A patch of greasy side chains bordered by acids poses a double problem for a binder: it must cover the nonpolar surface closely without stranding the neighboring carboxylates away from water or a polar partner. Such is this site on a Streptomyces phosphopantetheine-binding protein, where helices present leucine, valine, alanine and glutamate, and adjoining loops add aspartates and more leucines.

Target sequence: MTSSMELITNALTETFGHEVEGIAPDRTLQDLELDSLASVEMALMLQEQTGIPLDDLTPETTIGELADRIDAARAGGAVVASVDRSA

Starting antibody Fv: VH: QVQLVQSGGEVKKPGASVKVSCKASGYIFSNYMISWVRQAPGQGLEWMGWIHPRFGIINYEQKFQGRVTMTTDTSTGTAYMELRSLTSDDTAVYYCARIRLEPYGGRYGVVMDVWGQGTTVTVSS VL: DIQLTQSPDSLAVSLGERATINCKSSQSLYDSDTKKNLLAWYQQKPGQPPKLLIYWADTRASGVPDRFSGSGSGTDFTLTISSLQAEDVAVYYCQQAYGSSFTFGGGTKVDIK

Folding the sequences together gives this model.
Amino acid sequence: MTSSMELITNALTETFGHEVEGIAPDRTLQDLELDSLASVEMALMLQEQTGIPLDDLTPETTIGELADRIDAARAGGAVVASVDRSA
Amino acid sequence: QVQLVQSGGEVKKPGASVKVSCKASGYIFSNYMISWVRQAPGQGLEWMGWIHPRFGIINYEQKFQGRVTMTTDTSTGTAYMELRSLTSDDTAVYYCARIRLEPYGGRYGVVMDVWGQGTTVTVSS
Amino acid sequence: DIQLTQSPDSLAVSLGERATINCKSSQSLYDSDTKKNLLAWYQQKPGQPPKLLIYWADTRASGVPDRFSGSGSGTDFTLTISSLQAEDVAVYYCQQAYGSSFTFGGGTKVDIK
Repeated sequence: MTSSMELITNALTETFGHEVEGIAPDRTLQDLELDSLASVEMALMLQEQTGIPLDDLTPETTIGELADRIDAARAGGAVVASVDRSA
Repeated sequence: QVQLVQSGGEVKKPGASVKVSCKASGYIFSNYMISWVRQAPGQGLEWMGWIHPRFGIINYEQKFQGRVTMTTDTSTGTAYMELRSLTSDDTAVYYCARIRLEPYGGRYGVVMDVWGQGTTVTVSS
Repeated sequence: DIQLTQSPDSLAVSLGERATINCKSSQSLYDSDTKKNLLAWYQQKPGQPPKLLIYWADTRASGVPDRFSGSGSGTDFTLTISSLQAEDVAVYYCQQAYGSSFTFGGGTKVDIK
């Protein structure tokens, strides 16, 4: 199962050209030098890939915080889906 | 039909603030950015900034940074623009406009496809 | 910042004649990945909000008459009204959407001669 950190890292390296070594959970959107439109584009890509609506992003939002939000939403959705599917 | 309906005109004194509303209907509000553009009497269009209602991402034009606040209320489908410390130079018609993002080639095309009717703000002593 | 310079500032054109409006950008608006120019044209009639006419430099928005066309690439763009009608009296603005900041040209007023 691809982790949320892995999904975010792949988007940053493959689409926006970031180096893997420069990507860490404590890095903010501002630290990655994404302008506001690029941040919207990244959020749209992640939303499409995960199905999870992302809310209230700021320049201070860290990659780790973003990953945690996606993981929490997937776990909640996975719990609902698992109840339906675990039957 | 897609529609943006703005609040009524206002007369303000220098130093005051104004908050203009923009009520959206006919589409999923959180899927589209809202841009604010103003036009002083007899002048051209001046972009002020945009906000994405779902992501909360905001871009203010540098001239307005520190004086403008853009917010949304997704439960009512309403965008707001507040401009503070008004001077006579802020007399203008203020428009909201929906920004459509169209995916192609890993990028998004950006167009202001629907505009509100405008809100006249007059700043006079 | 990307500057857009429109010319002329105003023009008068006889009914049924061609009107040509130019917009020059301080830098290229061409996106090589999509092969699109990120330039739009707006019409603003007296007392009305702006209305989108053309996006991606050459694509008409829904409901815009065929007499409106856009062309150009890179830094030089043109809006053409092939047969001017009375309802086309307006100010026309170009607008770039290449970066996250947007800018408008100064406008071109079109009147009937």

All structures and binding outcomes here are computational estimates, and none has been measured. Residues are numbered sequentially along each chain, not by an antibody scheme. Each candidate is made from the template, the best design so far, and compared with it.

In the starting model, VH Met33, Trp50, His52, Phe55 and Ile57 surround target Val40, while the backbone of VH Arg54 and Phe55 hydrogen-bonds to the target loop at Asp56 and Leu57. From CDR-H3, VH Arg107 forms a salt bridge with target Glu41, VH Tyr108 lies against target Glu41 and Leu44, and VH Val110 meets target Leu37.

With VH Trp50→Tyr installed, the Fv is predicted to be an inferior binder. The tryptophan spans target Ser36, Leu37 and Val40, whereas the tyrosine candidate cannot be placed reliably on the target. A single ring probably covers this stretch less well than the broad indole, so the template keeps its tryptophan.

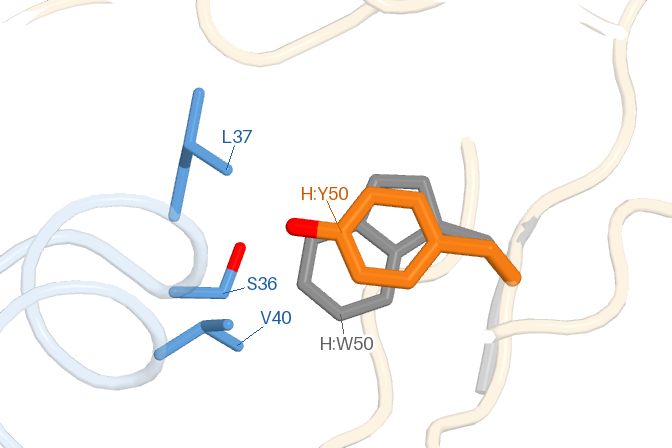
VH Trp50→Tyr is overlaid on the template's pose, with the old side chain gray, the new one orange, and target Ser36, Leu37 and Val40 blue. Each close-up shows one of several predicted models, with close polar atoms joined by dashes; the text follows the consensus of the predictions, so the two can differ.

The complex bearing VH Tyr108→Asn is predicted to be looser than the template's. The tyrosine offers a flat face to target Glu41 and Leu44. No dependable arrangement emerges with asparagine, which is presumably too short and polar to replace that surface. The mutation is dropped.

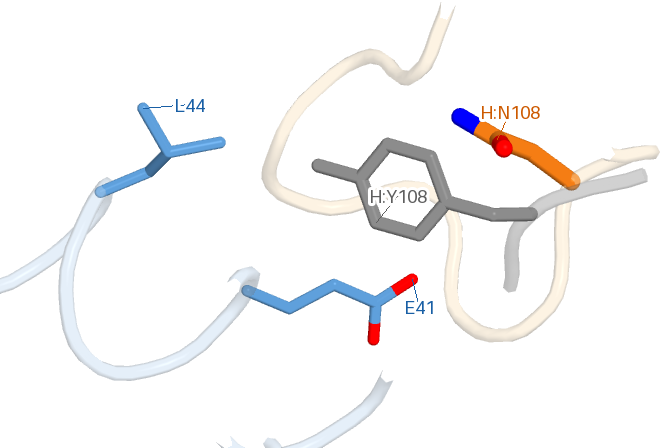
VH Tyr108→Asn is shown with target Glu41 and Leu44.

For VH Ile57→Leu/Val110→Leu together with VL Asp33→Ala/Thr34→Asn, the computed outcome is a gain. VH Leu57 retains the isoleucine's contacts with target Ser39, Val40 and Leu57 but gives up target Ser36, and the longer VH Leu110 still meets target Leu37. Neither VL position touches the target consistently, before or after.

Elsewhere, VL Ser100 gains a hydrogen bond to target Asp35, VH Arg54 settles against target Leu54 and Asp55, and VH Asn59 eases away from target Ser36. This suggests a small reseating of the Fv, though no single mutation can take the credit. All four pass into the new template.

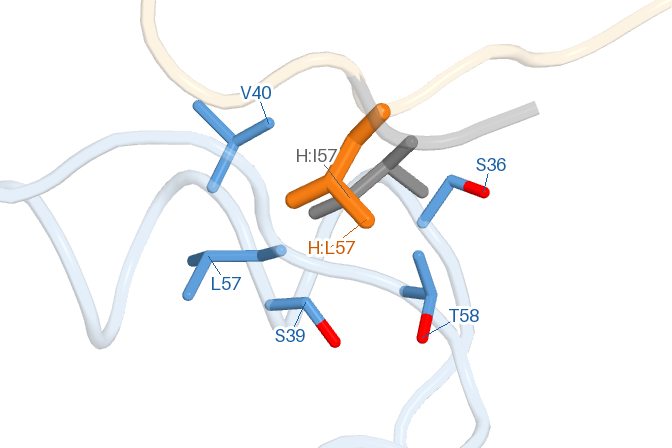
VH Ile57→Leu is shown among target Ser36, Ser39, Val40, Leu57 and Thr58.

With VH Phe55→Thr/Gly56→Ser/Leu101→Lys/Tyr108→Trp in place, the Fv is expected to be a far inferior binder. In the template, VH Phe55 nestles among target Val40, Ala43, Leu44, Gln47, Leu54 and Leu57, VH Gly56 grazes target Leu57, and VH Leu101 and Tyr108 share target Leu44. The candidate has no trustworthy pose and is discarded. Losing the phenyl ring and bringing a charge to a leucine contact are both plausible causes, but their effects cannot be separated.

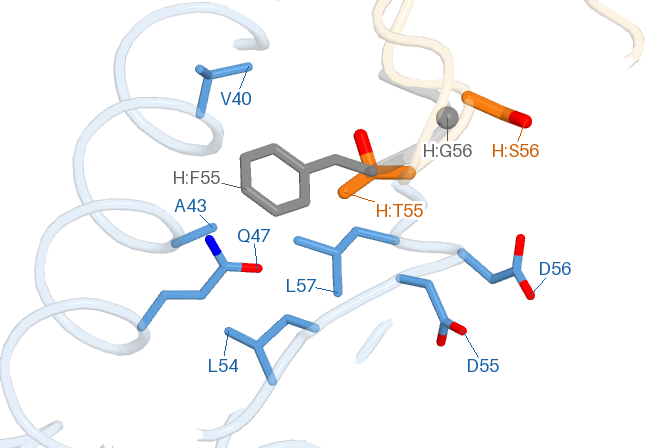
VH Phe55→Thr/Gly56→Ser is overlaid on the template's pose near target Val40, Ala43, Gln47 and Leu54 through Leu57.

The complex carrying VH Tyr32→Asp/Gly56→Tyr/Asn59→Asp/Arg107→Leu is modelled as much looser. VH Tyr32 has no regular target contact and VH Gly56 and Asn59 only glancing ones, but VH Arg107 supplies the salt bridge to target Glu41. Although the new geometry is uncertain, removing a positive charge and adding two negative ones probably suits this acidic site poorly. The template stands.

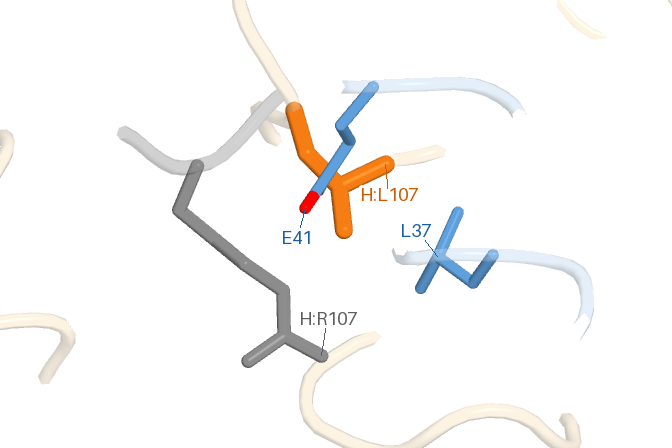
VH Arg107→Leu is superimposed on the template's pose beside target Leu37 and Glu41.

The predicted outcome for VH Asn31→Tyr/Ile58→Lys/Leu101→Val/Tyr108→Ala is a large loss. In the template, VH Ile58 and Tyr108 make backbone hydrogen bonds to target Ser36 and Glu41, respectively, while VH Asn31 has no steady partner. The candidate's contacts are unresolved, but shrinking VH Leu101 and Tyr108 may uncover target Leu44, in keeping with the earlier asparagine result. None of these mutations is kept.

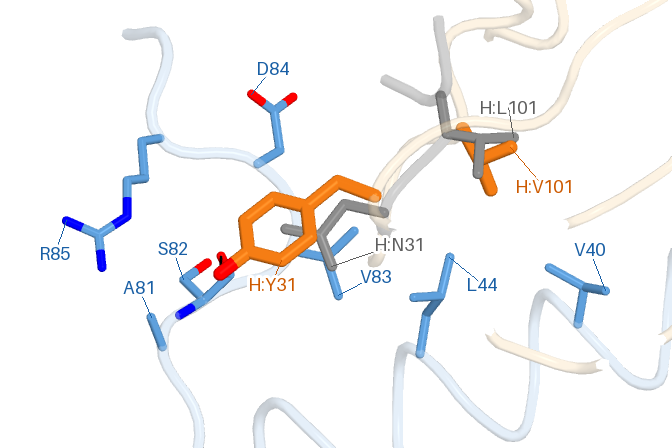
VH Asn31→Tyr/Leu101→Val is shown with target Val40, Leu44 and Ala81 through Arg85.

With VH Asp113→Glu installed, the Fv is predicted to be a much poorer binder. This CDR-H3 aspartate makes no lasting contact with the target, and the glutamate candidate yields no reliable pose, so contacts do not explain the result. The extra methylene might disturb the loop's shape. Aspartate stays.

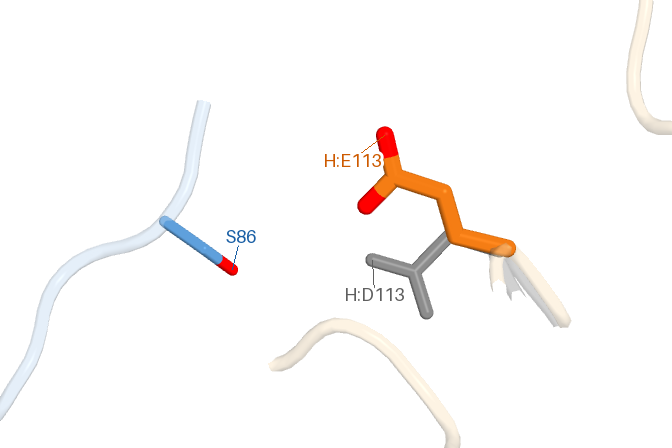
VH Asp113→Glu is overlaid on the template's pose, with target Ser86 drawn.

The complex bearing VH Leu57→Phe is expected to be looser than the template's. The leucine fits against target Ser39, Val40 and Leu57, where helix and loop meet, but the phenylalanine candidate finds no convincing fit and is set aside. Both side chains are hydrophobic, so the ring's size and flatness are the likelier problem.

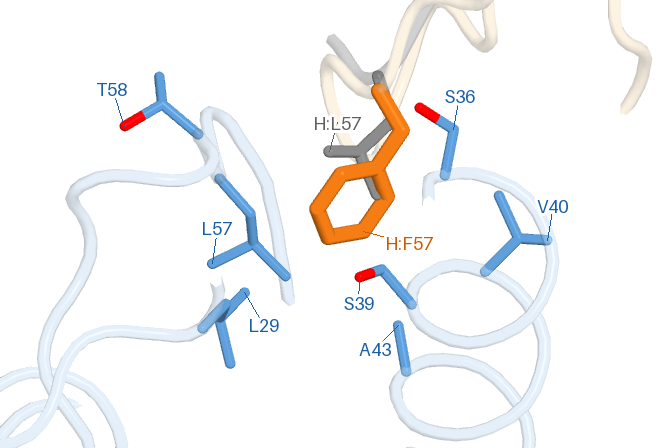
VH Leu57→Phe is shown among target Leu29, Ser36, Ser39, Val40, Ala43, Leu57 and Thr58.

For VH Leu57→Tyr, the computed outcome against the template is a large loss. The same leucine contacts are at stake, and again the new pose is uncertain. Tyrosine adds a hydroxyl to phenylalanine's bulk, and the cost of burying that group could account for the steeper decline. Leucine remains.

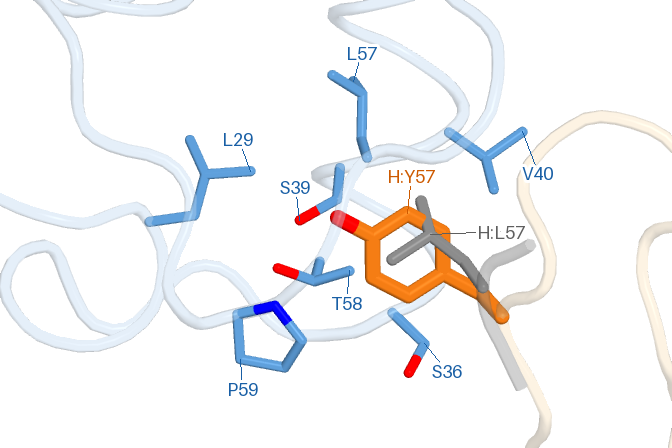
VH Leu57→Tyr is shown among target Leu29, Ser36, Ser39, Val40 and Leu57 through Pro59.

With VL Tyr55→Glu in place, the Fv is expected to bind far less well. This framework tyrosine has no consistent target contact, and the candidate cannot be positioned with confidence, leaving the cause open. An indirect effect on CDR-H3 is possible, as is repulsion from the acidic target. The template is unchanged.

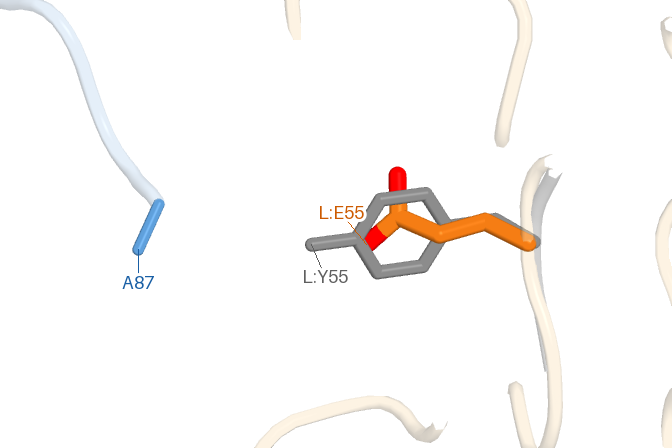
VL Tyr55→Glu is superimposed on the template's pose, with target Ala87 drawn.

The complex carrying VL Ser100→His is predicted to be much looser. The serine, in CDR-L3, hydrogen-bonds to target Asp35, while the histidine candidate has no well-defined binding mode. Histidine can also donate a hydrogen bond, but its ring may not fit where a small hydroxyl does. Serine is retained.

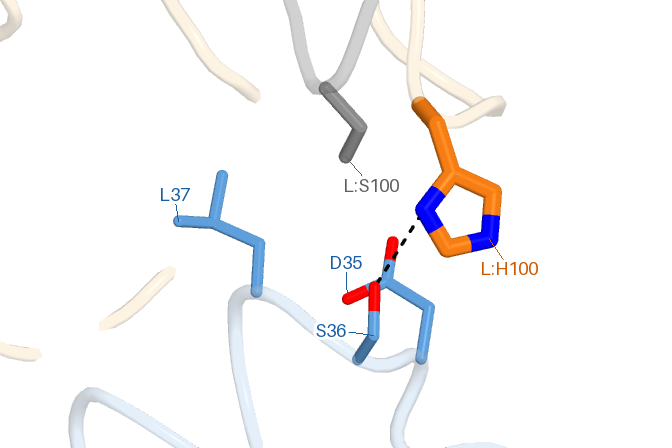
VL Ser100→His is shown beside target Asp35, Ser36 and Leu37.

The modelled outcome for VH Arg54→Leu/Phe55→Tyr/Leu101→Pro/Leu110→Gln is a heavy loss. The original residues cover the target loop from Leu54 to Leu57 and the helix face that includes target Leu37 and Leu44. With no credible pose for the candidate, several explanations remain: a hydroxyl in the phenylalanine's largely nonpolar niche, a proline constraining CDR-H3, or an amide against target Leu37. The whole set is dropped.

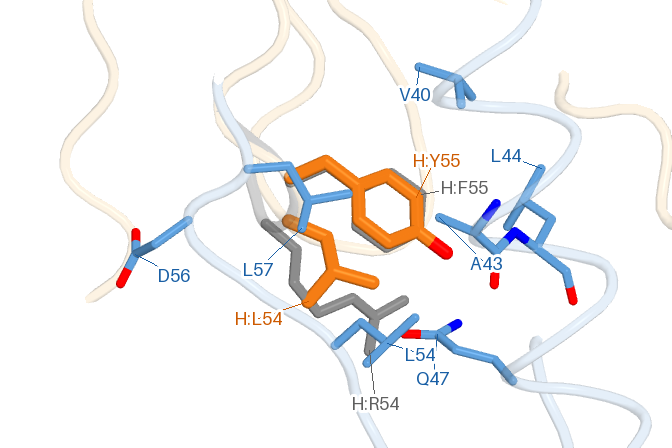
VH Arg54→Leu/Phe55→Tyr is overlaid on the template's pose near target Val40, Ala43, Leu44, Gln47, Leu54, Asp56 and Leu57.

With VH Arg54→Val installed, the Fv is predicted to be a superior binder. Valine gives up the arginine's contact with target Leu54 but still rests on target Asp55 and keeps the main-chain hydrogen bond to target Asp56. The arginine forms no salt bridge in the template despite those nearby acids, and a compact, β-branched residue may hold the backbone pairing with less flexibility to lose. This also cautions against blaming VH Arg54→Leu for the previous result. The valine candidate becomes the template.

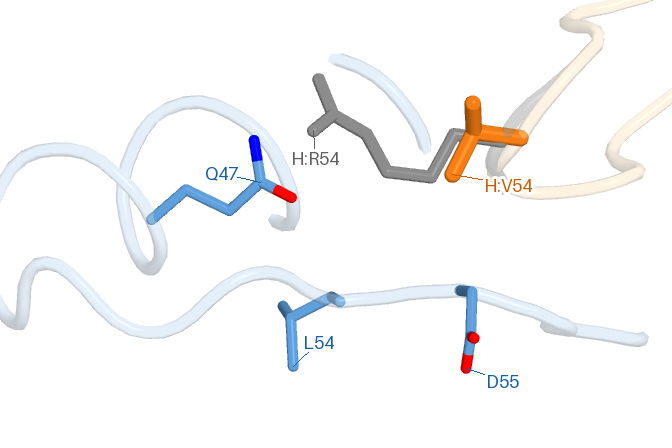
VH Arg54→Val is shown with target Gln47, Leu54 and Asp55.

The complex bearing VH Leu57→Gln/Ile58→Arg/Asn59→Arg/Gly106→Val is computed to be far looser. In the template, VH Leu57 provides nonpolar packing, VH Ile58 and Asn59 adjoin target Ser36, and VH Gly106 brushes target Thr15 and Glu41. The replacements cannot be located reliably. A polar glutamine followed by two bulky arginines may spoil the fit of CDR-H2, however attractive positive charge looks against an acidic target. The template stays as it is.

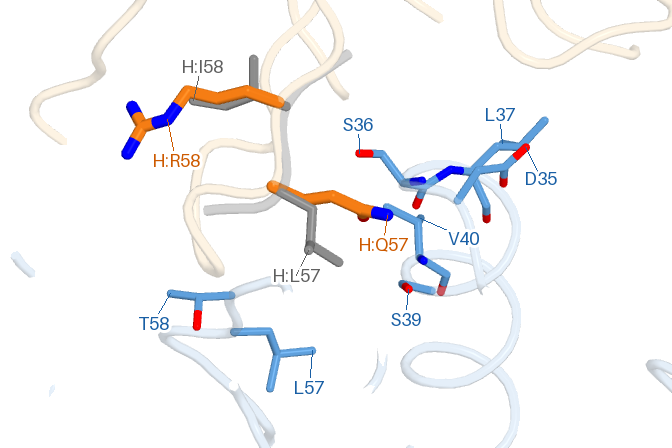
VH Leu57→Gln/Ile58→Arg is overlaid on the template's pose near target Asp35, Ser36, Leu37, Ser39, Val40, Leu57 and Thr58.

For VH Arg100→Pro, the predicted outcome is a large loss. The arginine has no persistent target contact and the candidate no clear pose, so the interface offers no direct explanation. Proline restricts the backbone and removes an amide hydrogen, which could distort CDR-H3. The mutation is not kept.

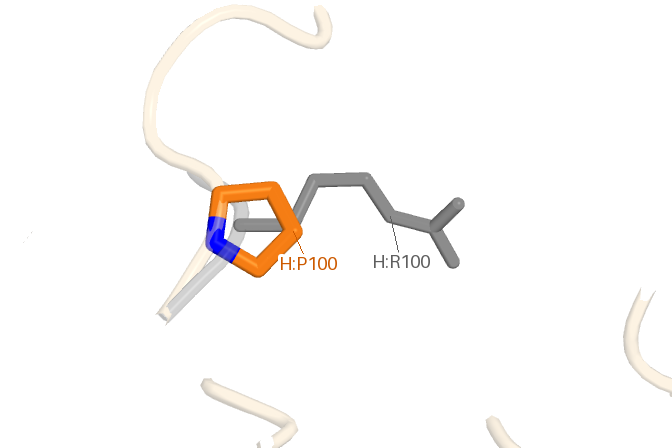
VH Arg100→Pro is superimposed on the template's pose, with no target residue near enough to draw.

With VL Leu38→Gln in place, the Fv is expected to be a better binder. Neither side chain at this CDR-L1 position makes steady contact with the target, so contacts do not account for the gain. Glutamine may alter how neighboring loops are supported. The mutation is carried forward.

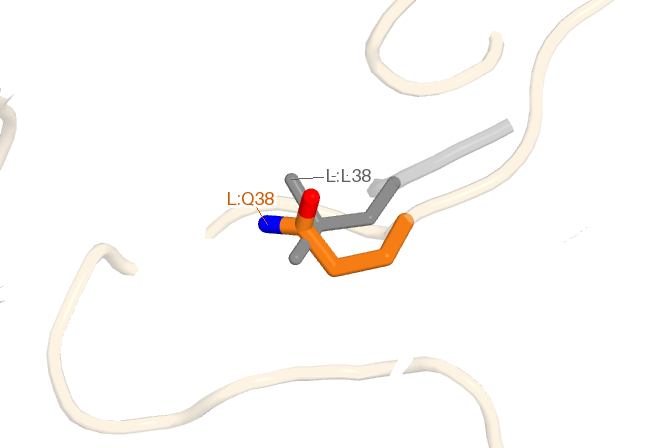
VL Leu38→Gln is shown in close-up, with no target residue lying close enough to appear.

This candidate is the best design overall, predicted to bind far better than the starting Fv and with a confidently modelled interface. It carries VH Arg54→Val/Ile57→Leu/Val110→Leu and VL Asp33→Ala/Thr34→Asn/Leu38→Gln.

Final sequence: VH: QVQLVQSGGEVKKPGASVKVSCKASGYIFSNYMISWVRQAPGQGLEWMGWIHPVFGLINYEQKFQGRVTMTTDTSTGTAYMELRSLTSDDTAVYYCARIRLEPYGGRYGLVMDVWGQGTTVTVSS VL: DIQLTQSPDSLAVSLGERATINCKSSQSLYDSANKKNQLAWYQQKPGQPPKLLIYWADTRASGVPDRFSGSGSGTDFTLTISSLQAEDVAVYYCQQAYGSSFTFGGGTKVDIK

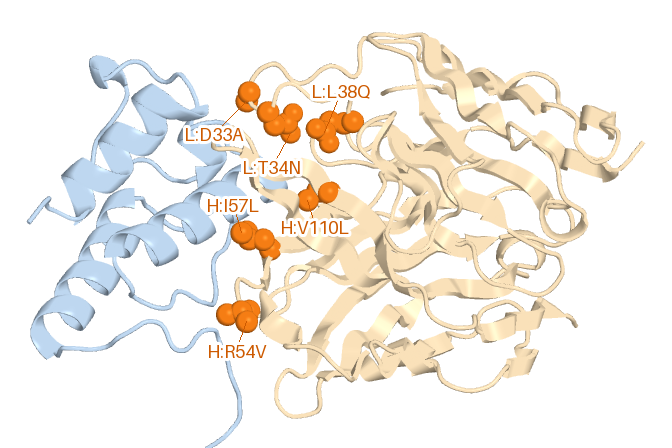
The whole final complex is shown with the target pale blue, the Fv pale orange, and side chains that differ from the start as orange spheres.

For this target, the predictions favor a closely fitted nonpolar center built on CDR-H2. That means a broad tryptophan at VH 50 over target Ser36, Leu37 and Val40, with VH His52 alongside, a phenylalanine at VH 55 between helix and loop, and an aliphatic leucine at VH 57. At VH 54, where the backbone pairs with target Asp56, compact valine is preferred to arginine. CDR-H3 extends the cover with VH Tyr108 on target Leu44 and VH Leu110 on target Leu37.

At the acidic rim, the favored design supplies specific partners: a positive VH Arg107 for target Glu41 and a small hydrogen-bonding VL Ser100 for target Asp35. The predictions argue against smaller side chains at VH 50 or 108, against rings at VH 57 or VL 100 and, less directly, against added negative charge or polar groups in the nonpolar center. Positions without steady target contact also deserve care, since the models prefer glutamine to leucine at VL 38 but strongly disfavor proline at VH 100 and glutamate at VH 113 or VL 55.